Engineer: One strand tyrosine meets both antibody chains at this site on the target, a YcgL domain-containing protein from Planctomycetota.

Target sequence: MQPFHVYLYGPSQGPIATSFEDAADRLEQEPRLHFEPDGSFVWSLDAKEQIYGMLYDAQQQLQYVDLQGHCRLEIWQRLIVAIAGESADKCEVMVIPSRELKDLQAFERSKWGPLD

Starting Fv: VH: QVQLVESGGGVVRPGRSLRLSCAASGFSILPAIFNWVRQAPGKGLEWVAYINPGSLEIYYRDSVKGRFTISRDDSKNTLYLQMNSLRTEDTAVYYCARLPKGRIDDTINTEKYFVWGLGTTVTVSS VL: DIVMTQSPLSLSVTPGEPASISCRSSQSLLQGPFFNHLDWYLQKPGHSPQLLIYLGSNRASGVPDRFSGSGSGTEYTLKISRVEAEDVGVYYCMQHLQRPLTFGQGTKLEIK

A model of the two together, with the target as the first chain:
Amino acid sequence: MQPFHVYLYGPSQGPIATSFEDAADRLEQEPRLHFEPDGSFVWSLDAKEQIYGMLYDAQQQLQYVDLQGHCRLEIWQRLIVAIAGESADKCEVMVIPSRELKDLQAFERSKWGPLD
Amino acid sequence: QVQLVESGGGVVRPGRSLRLSCAASGFSILPAIFNWVRQAPGKGLEWVAYINPGSLEIYYRDSVKGRFTISRDDSKNTLYLQMNSLRTEDTAVYYCARLPKGRIDDTINTEKYFVWGLGTTVTVSS
Amino acid sequence: DIVMTQSPLSLSVTPGEPASISCRSSQSLLQGPFFNHLDWYLQKPGHSPQLLIYLGSNRASGVPDRFSGSGSGTEYTLKISRVEAEDVGVYYCMQHLQRPLTFGQGTKLEIK
């Protein structure tokens, strides 16, 4: 399972169309996810699946999320829905450290494509 | 009370090893990023090593790569720095630190998000 | 590596007067339009560093409002509106946009 480090954005490196508070509420409902008031979280699952995240908000909007870890595609997709809600399919990622931008589907193919 | 307490420093000859510990109290290290930072006598602050939750990413300054190993034991709420092949240039006070990365508003006690340890002294001399 | 350059390296200030310390980075520390990955620390004599300002301009808990941070991108300033005896020590800026994390050289503040 290949690790990832990305910044999750809304369209065009813009804000994700949700609030910090709404994202936090959804994240706190996930079993085995530990969320802290500063916007940091750790999601520790079976089979050595672990994700660390940090929410960054400004102007009452979630601006981006720093995500690091490794997990199955199903867990990744649940995470993006928990963060972004109805805006999940519009998100983009910046891969770290290269800072290459990918839409969500391109990123998912690169990490969980048919090769594994 | 929130604190980080380093231990394991001492006086050793070049080429020897030391293991530093950093015990956290008053908060869980589980979601936290930690760094080791050192300060040579009379000098400024110098970053040494970085570890994130789950040890998913670990980084070192170039001058210690291959000699130092940062680790964490979340069940013991403790961080470690294993220092091998010590050199006189490694002489410093070593701090562990939790550095801020995210939202901190007026309702959050920043003490547990911005924590520096008391430091432990490492002296490497013939 | 991002090089952090502080100016001045030493200040001698009369109590009650203002002080200003600048920090320049070799590349932008701004992530998106809002997040300057720059902190300011004070290390009092004989103590570990303590956080004053995080993310460019946010004052940490318990830090007096006479301390303020400003700037963006590559240029940042820490201001003390009215210096007090307890402000003596060495001030560091530090960037955490990318690794290695890097500090400025430090600015020693003394009371005249």
């Amino acid at each position: 399972m290949q690790p990832f480090h990305v910044y999750l954005y809304g369209p065009s490196q813009g804000p994700i169309a949700t609030s910090f508070e709404d994202a936090a509420d959804r994240l706190e409902q996930e079993p085995r996810l530990h969320f802290e008031p500063d916007g940091s979280f750790v999601w520790s699952l079976d089979a050595k699946e672990q994700i660390y995240g940090m929410l960054y908000d400004a102007q009452q909007q979630l601006q981006y999320v720093d995500l690091q870890g490794h997990c199955r595609l199903e867990i990744w997709q649940r995470l993006i829905v928990a963060i972004a809600g109805e805006s999940a399919d519009k998100c983009e990622v910046m891969v770290i450290p290269s800072r290459e931008l990918k839409d969500l589907q391109a990123f998912e193919r690169s990490k969980w494509g048919p090769l594994d | 009370q929130v604190q980080l307490v380093e231990s394991g420093g001492g006086v050793v000859r070049p080429g020897r090893s030391l293991r530093l510990s950093c015990a956290a109290s008053g908060f869980s290290i589980l979601p936290a990023i930690f760094n080791w930072v050192r300060q040579a006598p009379g000098k400024g602050l110098e970053w040494v090593a970085y570890i994130n939750p789950g040890s998913l990413e670990i980084y070192y300054r170039d001058s210690v790569k291959g000699r130092f190993t940062i680790s964490r034991d979340d069940s013991k709420n403790t961080l470690y720095l294993q220092m091998n092949s010590l050199r006189t240039e490694d002489t410093a006070v070593y701090y562990c630190a939790r550095l801020p990365k995210g939202r901190i508003d007026d309702t959050i006690n920043t003490e547990k998000y911005f924590v520096w340890g008391l430091g432990t002294t490492v002296t490497v001399s013939s | 590596d991002i090089v952090m350059t502080q100016s001045p390296l030493s200040l001698s200030v009369t109590p009650g007067e203002p002080a200003s310390i600048s920090c320049r980075s070799s590349q932008s520390l701004l992530q998106g339009p809002f997040f300057n990955h720059l902190d300011w620390y004070l290390q009092k004599p004989g103590h570990s560093p303590q956080l004053l300002i995080y993310l460019g301009s946010n004052r940490a808990s318990g830090v007096p409002d006479r301390f303020s941070g400003s700037g963006s991108g590559t240029e940042y300033t820490l201001k003390i509106s009215r210096v007090e005896a307890e402000d003596v020590g060495v001030y560091y800026c530090m960037q955490h946009l990318q690794r290695p994390l890097t500090f400025g050289q430090g600015t020693k503040l003394e009371i005249k």

Analyst: That is Tyr56. Target residues go unprefixed, while H: and L: mark the heavy and light chains, each numbered sequentially. All structures and outcomes come from comparing computed interfaces, not from measurement.

Engineer: The first mutant has serine in place of both H:Pro53, which rests on Val42 and Tyr52, and H:Arg103, which contacts Phe20 and Asp38 and salt-bridges Glu21 and Asp57. Is predicted binding stronger or weaker?

Analyst: Much weaker. No reliable pose emerges. Losing the salt bridges may matter, but either mutation could be responsible.

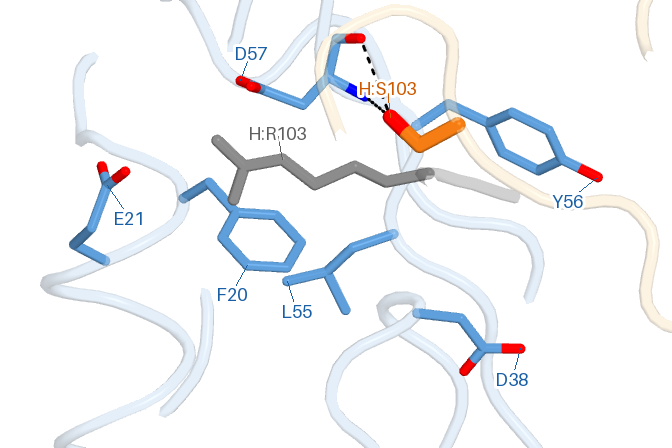
Serine (orange) in place of H:Arg103 (gray), with target residues including Glu21 and Asp57 in blue. Dashes in these pictures mark polar contacts in a single prediction; a bond that most other predictions lack is treated as absent in the text.

Engineer: Does asparagine in place of H:Arg103, with arginine in place of H:Lys101, whose backbone hydrogen-bonds Tyr56, strengthen binding?

Analyst: No, predicted binding weakens. H:Arg101 contacts Met54, Tyr56 and Asp66, but H:Asn103 only bonds to Asp57's backbone. A neutral amide probably serves that acidic patch poorly.

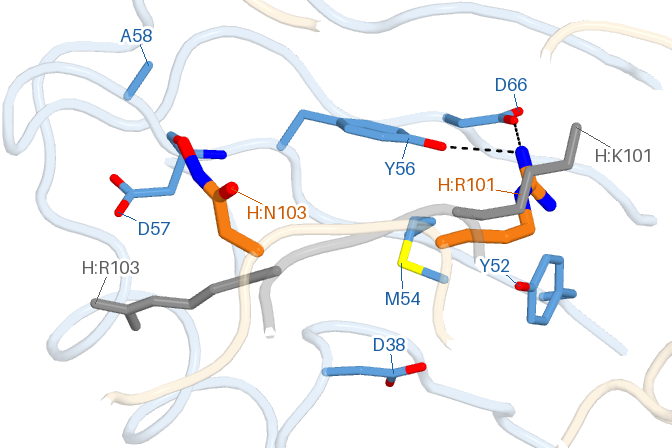
Asparagine in place of H:Arg103 and arginine in place of H:Lys101, near Tyr56, Asp57 and Asp66.

Engineer: Take glycine in place of H:Lys101 and glutamine in place of H:Gly102, which grazes Asp38, Met54 and Tyr56. Is association less stable?

Analyst: Yes, in the prediction. H:Gln102 lies against Met54 and Tyr56, but H:Gly101 loses hold of Tyr56. Moving the glycine may disturb the loop's shape.

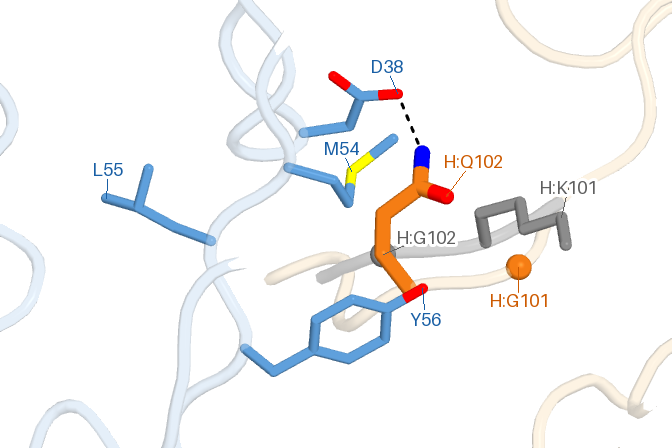
Glutamine in place of H:Gly102 and glycine in place of H:Lys101, near Met54 and Tyr56.

Engineer: L:Gln31 touches Tyr7 and Tyr64 and hydrogen-bonds Tyr9 and Arg99; L:His37 touches Tyr56 and hydrogen-bonds Tyr64. Gain, loss or no change from glutamate in place of L:Gln31 and phenylalanine in place of L:His37?

Analyst: A predicted gain, making this the incumbent, our best so far. L:Glu31 keeps its tyrosine contacts and salt-bridges Arg99, while L:Phe37 retains only Tyr56. Charge pairing, nonpolar packing or both could contribute.

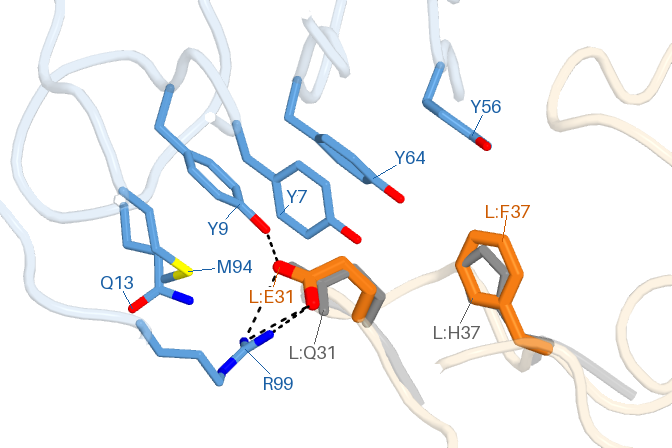
Glutamate in place of L:Gln31 and phenylalanine in place of L:His37, near Tyr56, Tyr64 and Arg99.

Engineer: Now asparagine in place of H:Tyr50, which brushes Gln68, and lysine in place of H:Pro53, against Val42 and Tyr52. Stronger or weaker?

Analyst: Weaker, as modelled. H:Asn50 makes no lasting contact, and H:Lys53 only skims His34, Glu36 and Val42. A flexible, charged chain may replace proline's compact packing poorly.

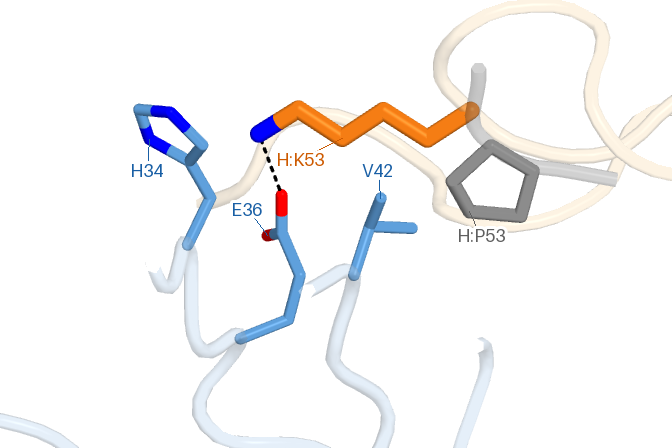
Lysine in place of H:Pro53, near His34, Glu36 and Val42, with the old binder overlaid on the new pose.

Engineer: H:Tyr113 hydrogen-bonds Glu36 and touches Asp38. Does valine in place of it, with glutamine in place of Arg99's partner L:Glu31, bring stronger binding than the incumbent's?

Analyst: No, computed binding weakens. H:Val113 keeps only Asp38, and L:Gln31 keeps the tyrosines but loses the salt bridge. Either missing polar link could matter.

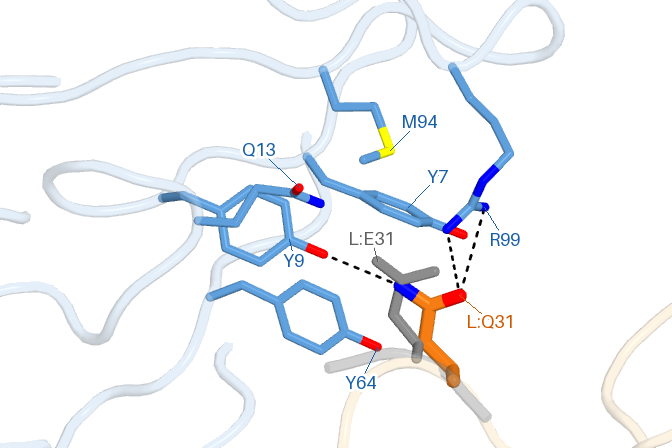
Glutamine in place of L:Glu31, near Tyr7, Tyr9, Tyr64 and Arg99.

Engineer: Does isoleucine in place of L:Phe34, which sits against Ala58, Gln59 and Gln63, destabilize the association?

Analyst: No, it is predicted to become more stable, and this mutant is the new incumbent. Isoleucine touches the same residues while heavy-chain contacts shift. Its smaller side chain may fit better, though the contacts don't settle why.

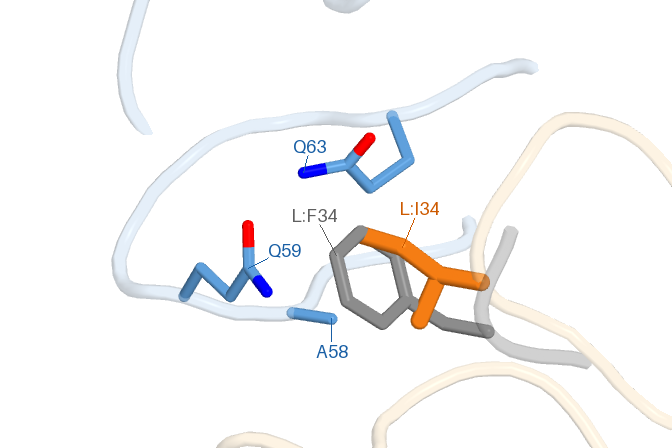
Isoleucine in place of L:Phe34, near Ala58, Gln59 and Gln63.

Engineer: H:Tyr113 now lies along Glu36, Pro37 and Asp38, still hydrogen-bonding Glu36. Gain, loss or no change from valine in place of it, alone?

Analyst: A large predicted loss. Valine reaches only Asp38, suggesting that this acidic stretch needs tyrosine's length and hydroxyl.

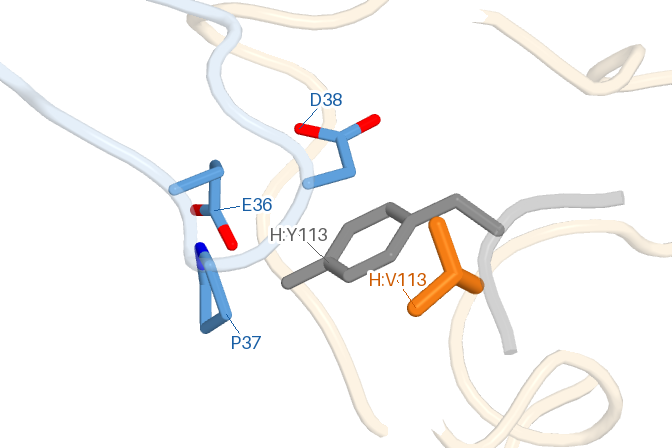
Valine in place of H:Tyr113, near Glu36, Pro37 and Asp38.

Engineer: Consider valine in place of H:Arg103, still paired with Glu21 and Asp57, and aspartate in place of H:Asn109, which touches Pro37. Stronger or weaker?

Analyst: Far weaker, by prediction. H:Val103 merely grazes Asp38 and Met54, and H:Asp109 lets go of Pro37. Removing positive charge and adding negative charge probably both suit this acidic surface badly.

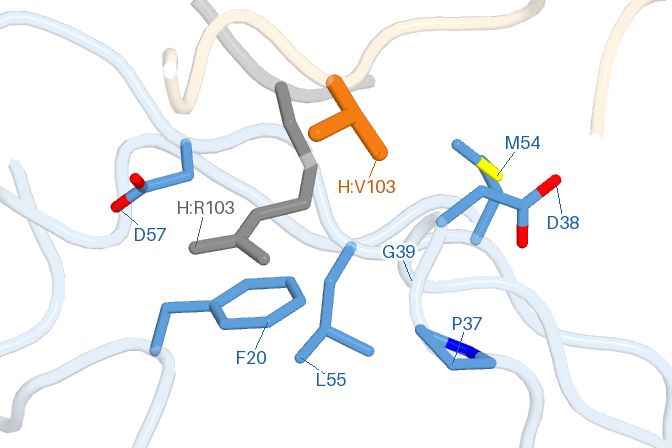
Valine in place of H:Arg103, near Phe20, Asp38, Met54 and Asp57.

Engineer: Does leucine in place of H:Thr110, which has no consistent target contact, strengthen binding?

Analyst: No, predicted binding weakens sharply. Leucine finds no partner either, yet H:Leu30 loses Val42, and H:Pro31 loses Ser40 and Phe41. Direct contacts don't explain this; altered CDR-H3 shape might.

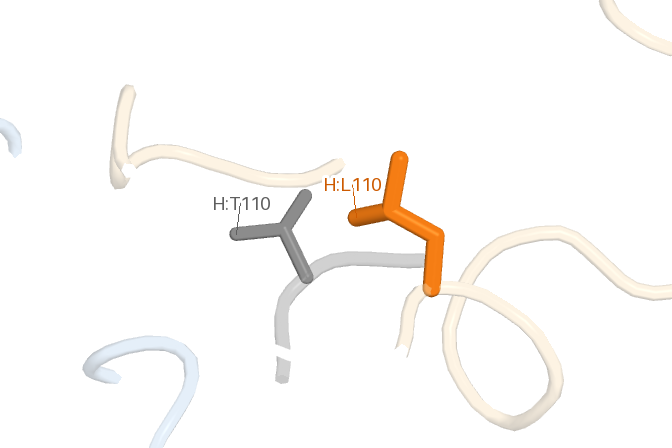
Leucine in place of H:Thr110, with the old binder overlaid on the new pose and no target residue close enough to draw.

Engineer: Next is alanine in place of H:Asn52, which hydrogen-bonds Gln68, and phenylalanine in place of L:Ala60, which has no regular target partner. Is association less stable?

Analyst: No, modelled stability rises, and both mutations join the incumbent. H:Ala52 hardly reaches Gln68, and L:Phe60 stays unengaged, so the contacts leave this gain unexplained.

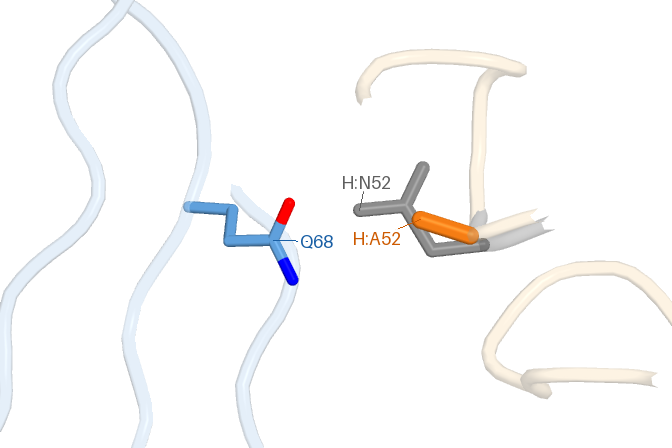
Alanine in place of H:Asn52, near Gln68.

Engineer: Gain, loss or no change from phenylalanine in place of H:Leu30, against Val42, and tyrosine in place of L:Phe37, against Tyr56?

Analyst: A predicted loss. H:Phe30 keeps Val42, L:Tyr37 trades Tyr56 packing for a hydrogen bond to Tyr64, and L:Gly32 loses its bond to Tyr9. That trade may be unfavorable, though the bulk of H:Phe30 could also hurt.

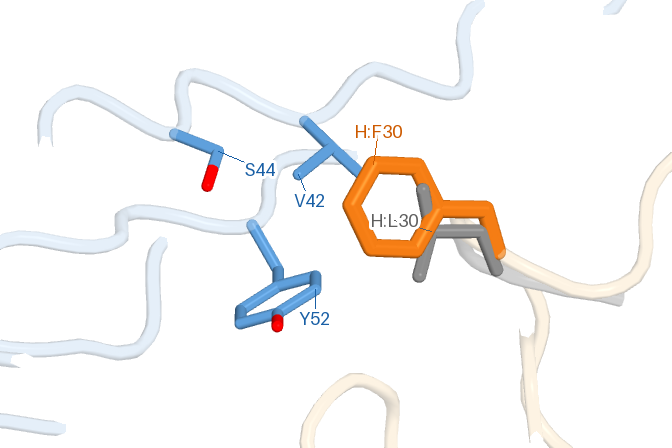
Phenylalanine in place of H:Leu30, near Val42, Ser44 and Tyr52.

Engineer: Try glutamate in place of H:Ile33, now without a stable contact, and leucine in place of H:Gly54, which just brushes Tyr52. Stronger or weaker?

Analyst: Stronger in the prediction, so this becomes the incumbent. H:Glu33 touches and hydrogen-bonds Tyr52, despite the like-charged Asp66 nearby, and H:Leu54 covers Val42 and Gln50. Either may improve the hold on these strands.

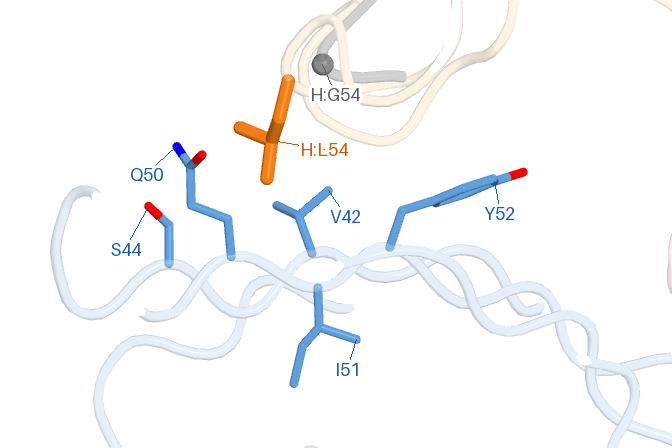
Leucine in place of H:Gly54, near Val42, Gln50 and Tyr52.

Engineer: H:Ile104 touches Ala58 and pairs backbones with Asp57; L:Gly32's backbone hydrogen-bonds Tyr9. Does arginine in place of H:Ile104, with tyrosine in place of L:Gly32, strengthen binding?

Analyst: No, expected binding weakens. H:Arg104 keeps the backbone bond but loses Ala58. L:Tyr32 reaches Gln13, but neither it nor L:Glu31 bonds to Tyr9. Lost packing or a crowded light-chain loop could be responsible.

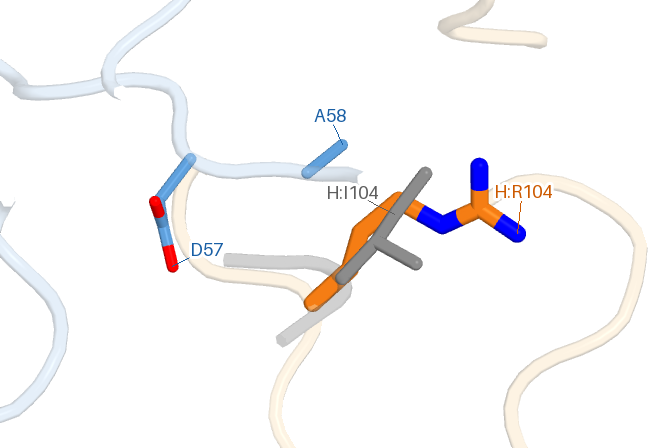
Arginine in place of H:Ile104, near Asp57 and Ala58.

Engineer: Which design is best overall?

Analyst: The incumbent, predicted to bind far better than the start. It carries H:Glu33, H:Ala52, H:Leu54, L:Glu31, L:Ile34, L:Phe37 and L:Phe60.

Its sequence: VH: QVQLVESGGGVVRPGRSLRLSCAASGFSILPAEFNWVRQAPGKGLEWVAYIAPLSLEIYYRDSVKGRFTISRDDSKNTLYLQMNSLRTEDTAVYYCARLPKGRIDDTINTEKYFVWGLGTTVTVSS VL: DIVMTQSPLSLSVTPGEPASISCRSSQSLLEGPIFNFLDWYLQKPGHSPQLLIYLGSNRFSGVPDRFSGSGSGTEYTLKISRVEAEDVGVYYCMQHLQRPLTFGQGTKLEIK

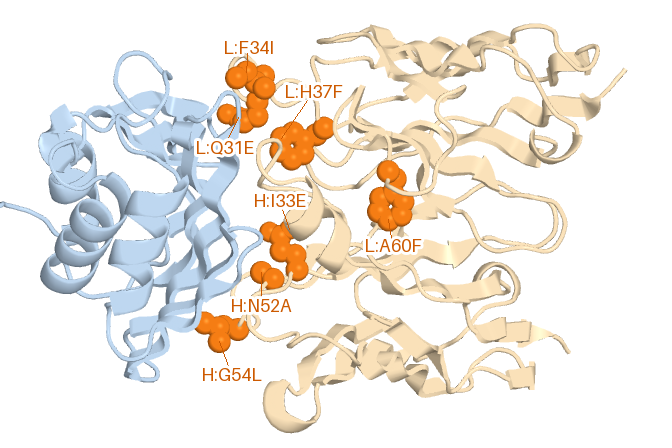
The final complex, with the target pale blue, the binder pale orange and side chains that differ from the start as orange spheres.

Engineer: What does this target want from a binder?

Analyst: The predictions favor a CDR-H3 that complements the target's acids: H:Arg103 against Glu21 and Asp57, H:Arg98 against Asp38, and H:Tyr113 bonding Glu36. On the strands, they favor nonpolar H:Leu30, H:Pro53 and H:Leu54 around Val42 and Tyr52, with H:Glu33 as a hydrogen-bond partner. In CDR-L1, they favor acidic L:Glu31 facing Arg99, small L:Gly32 beside Tyr9, aliphatic L:Ile34 on Ala58, and L:Phe37's plain ring on Tyr56.

They disfavor removing H:Arg103's charge, shortening H:Tyr113 to valine, and putting leucine in place of H:Thr110, even though it makes no lasting contact. Only L:Ile34, H:Tyr113 and H:Thr110 are backed by single mutations; the other preferences are inferred from paired mutations or modelled contacts.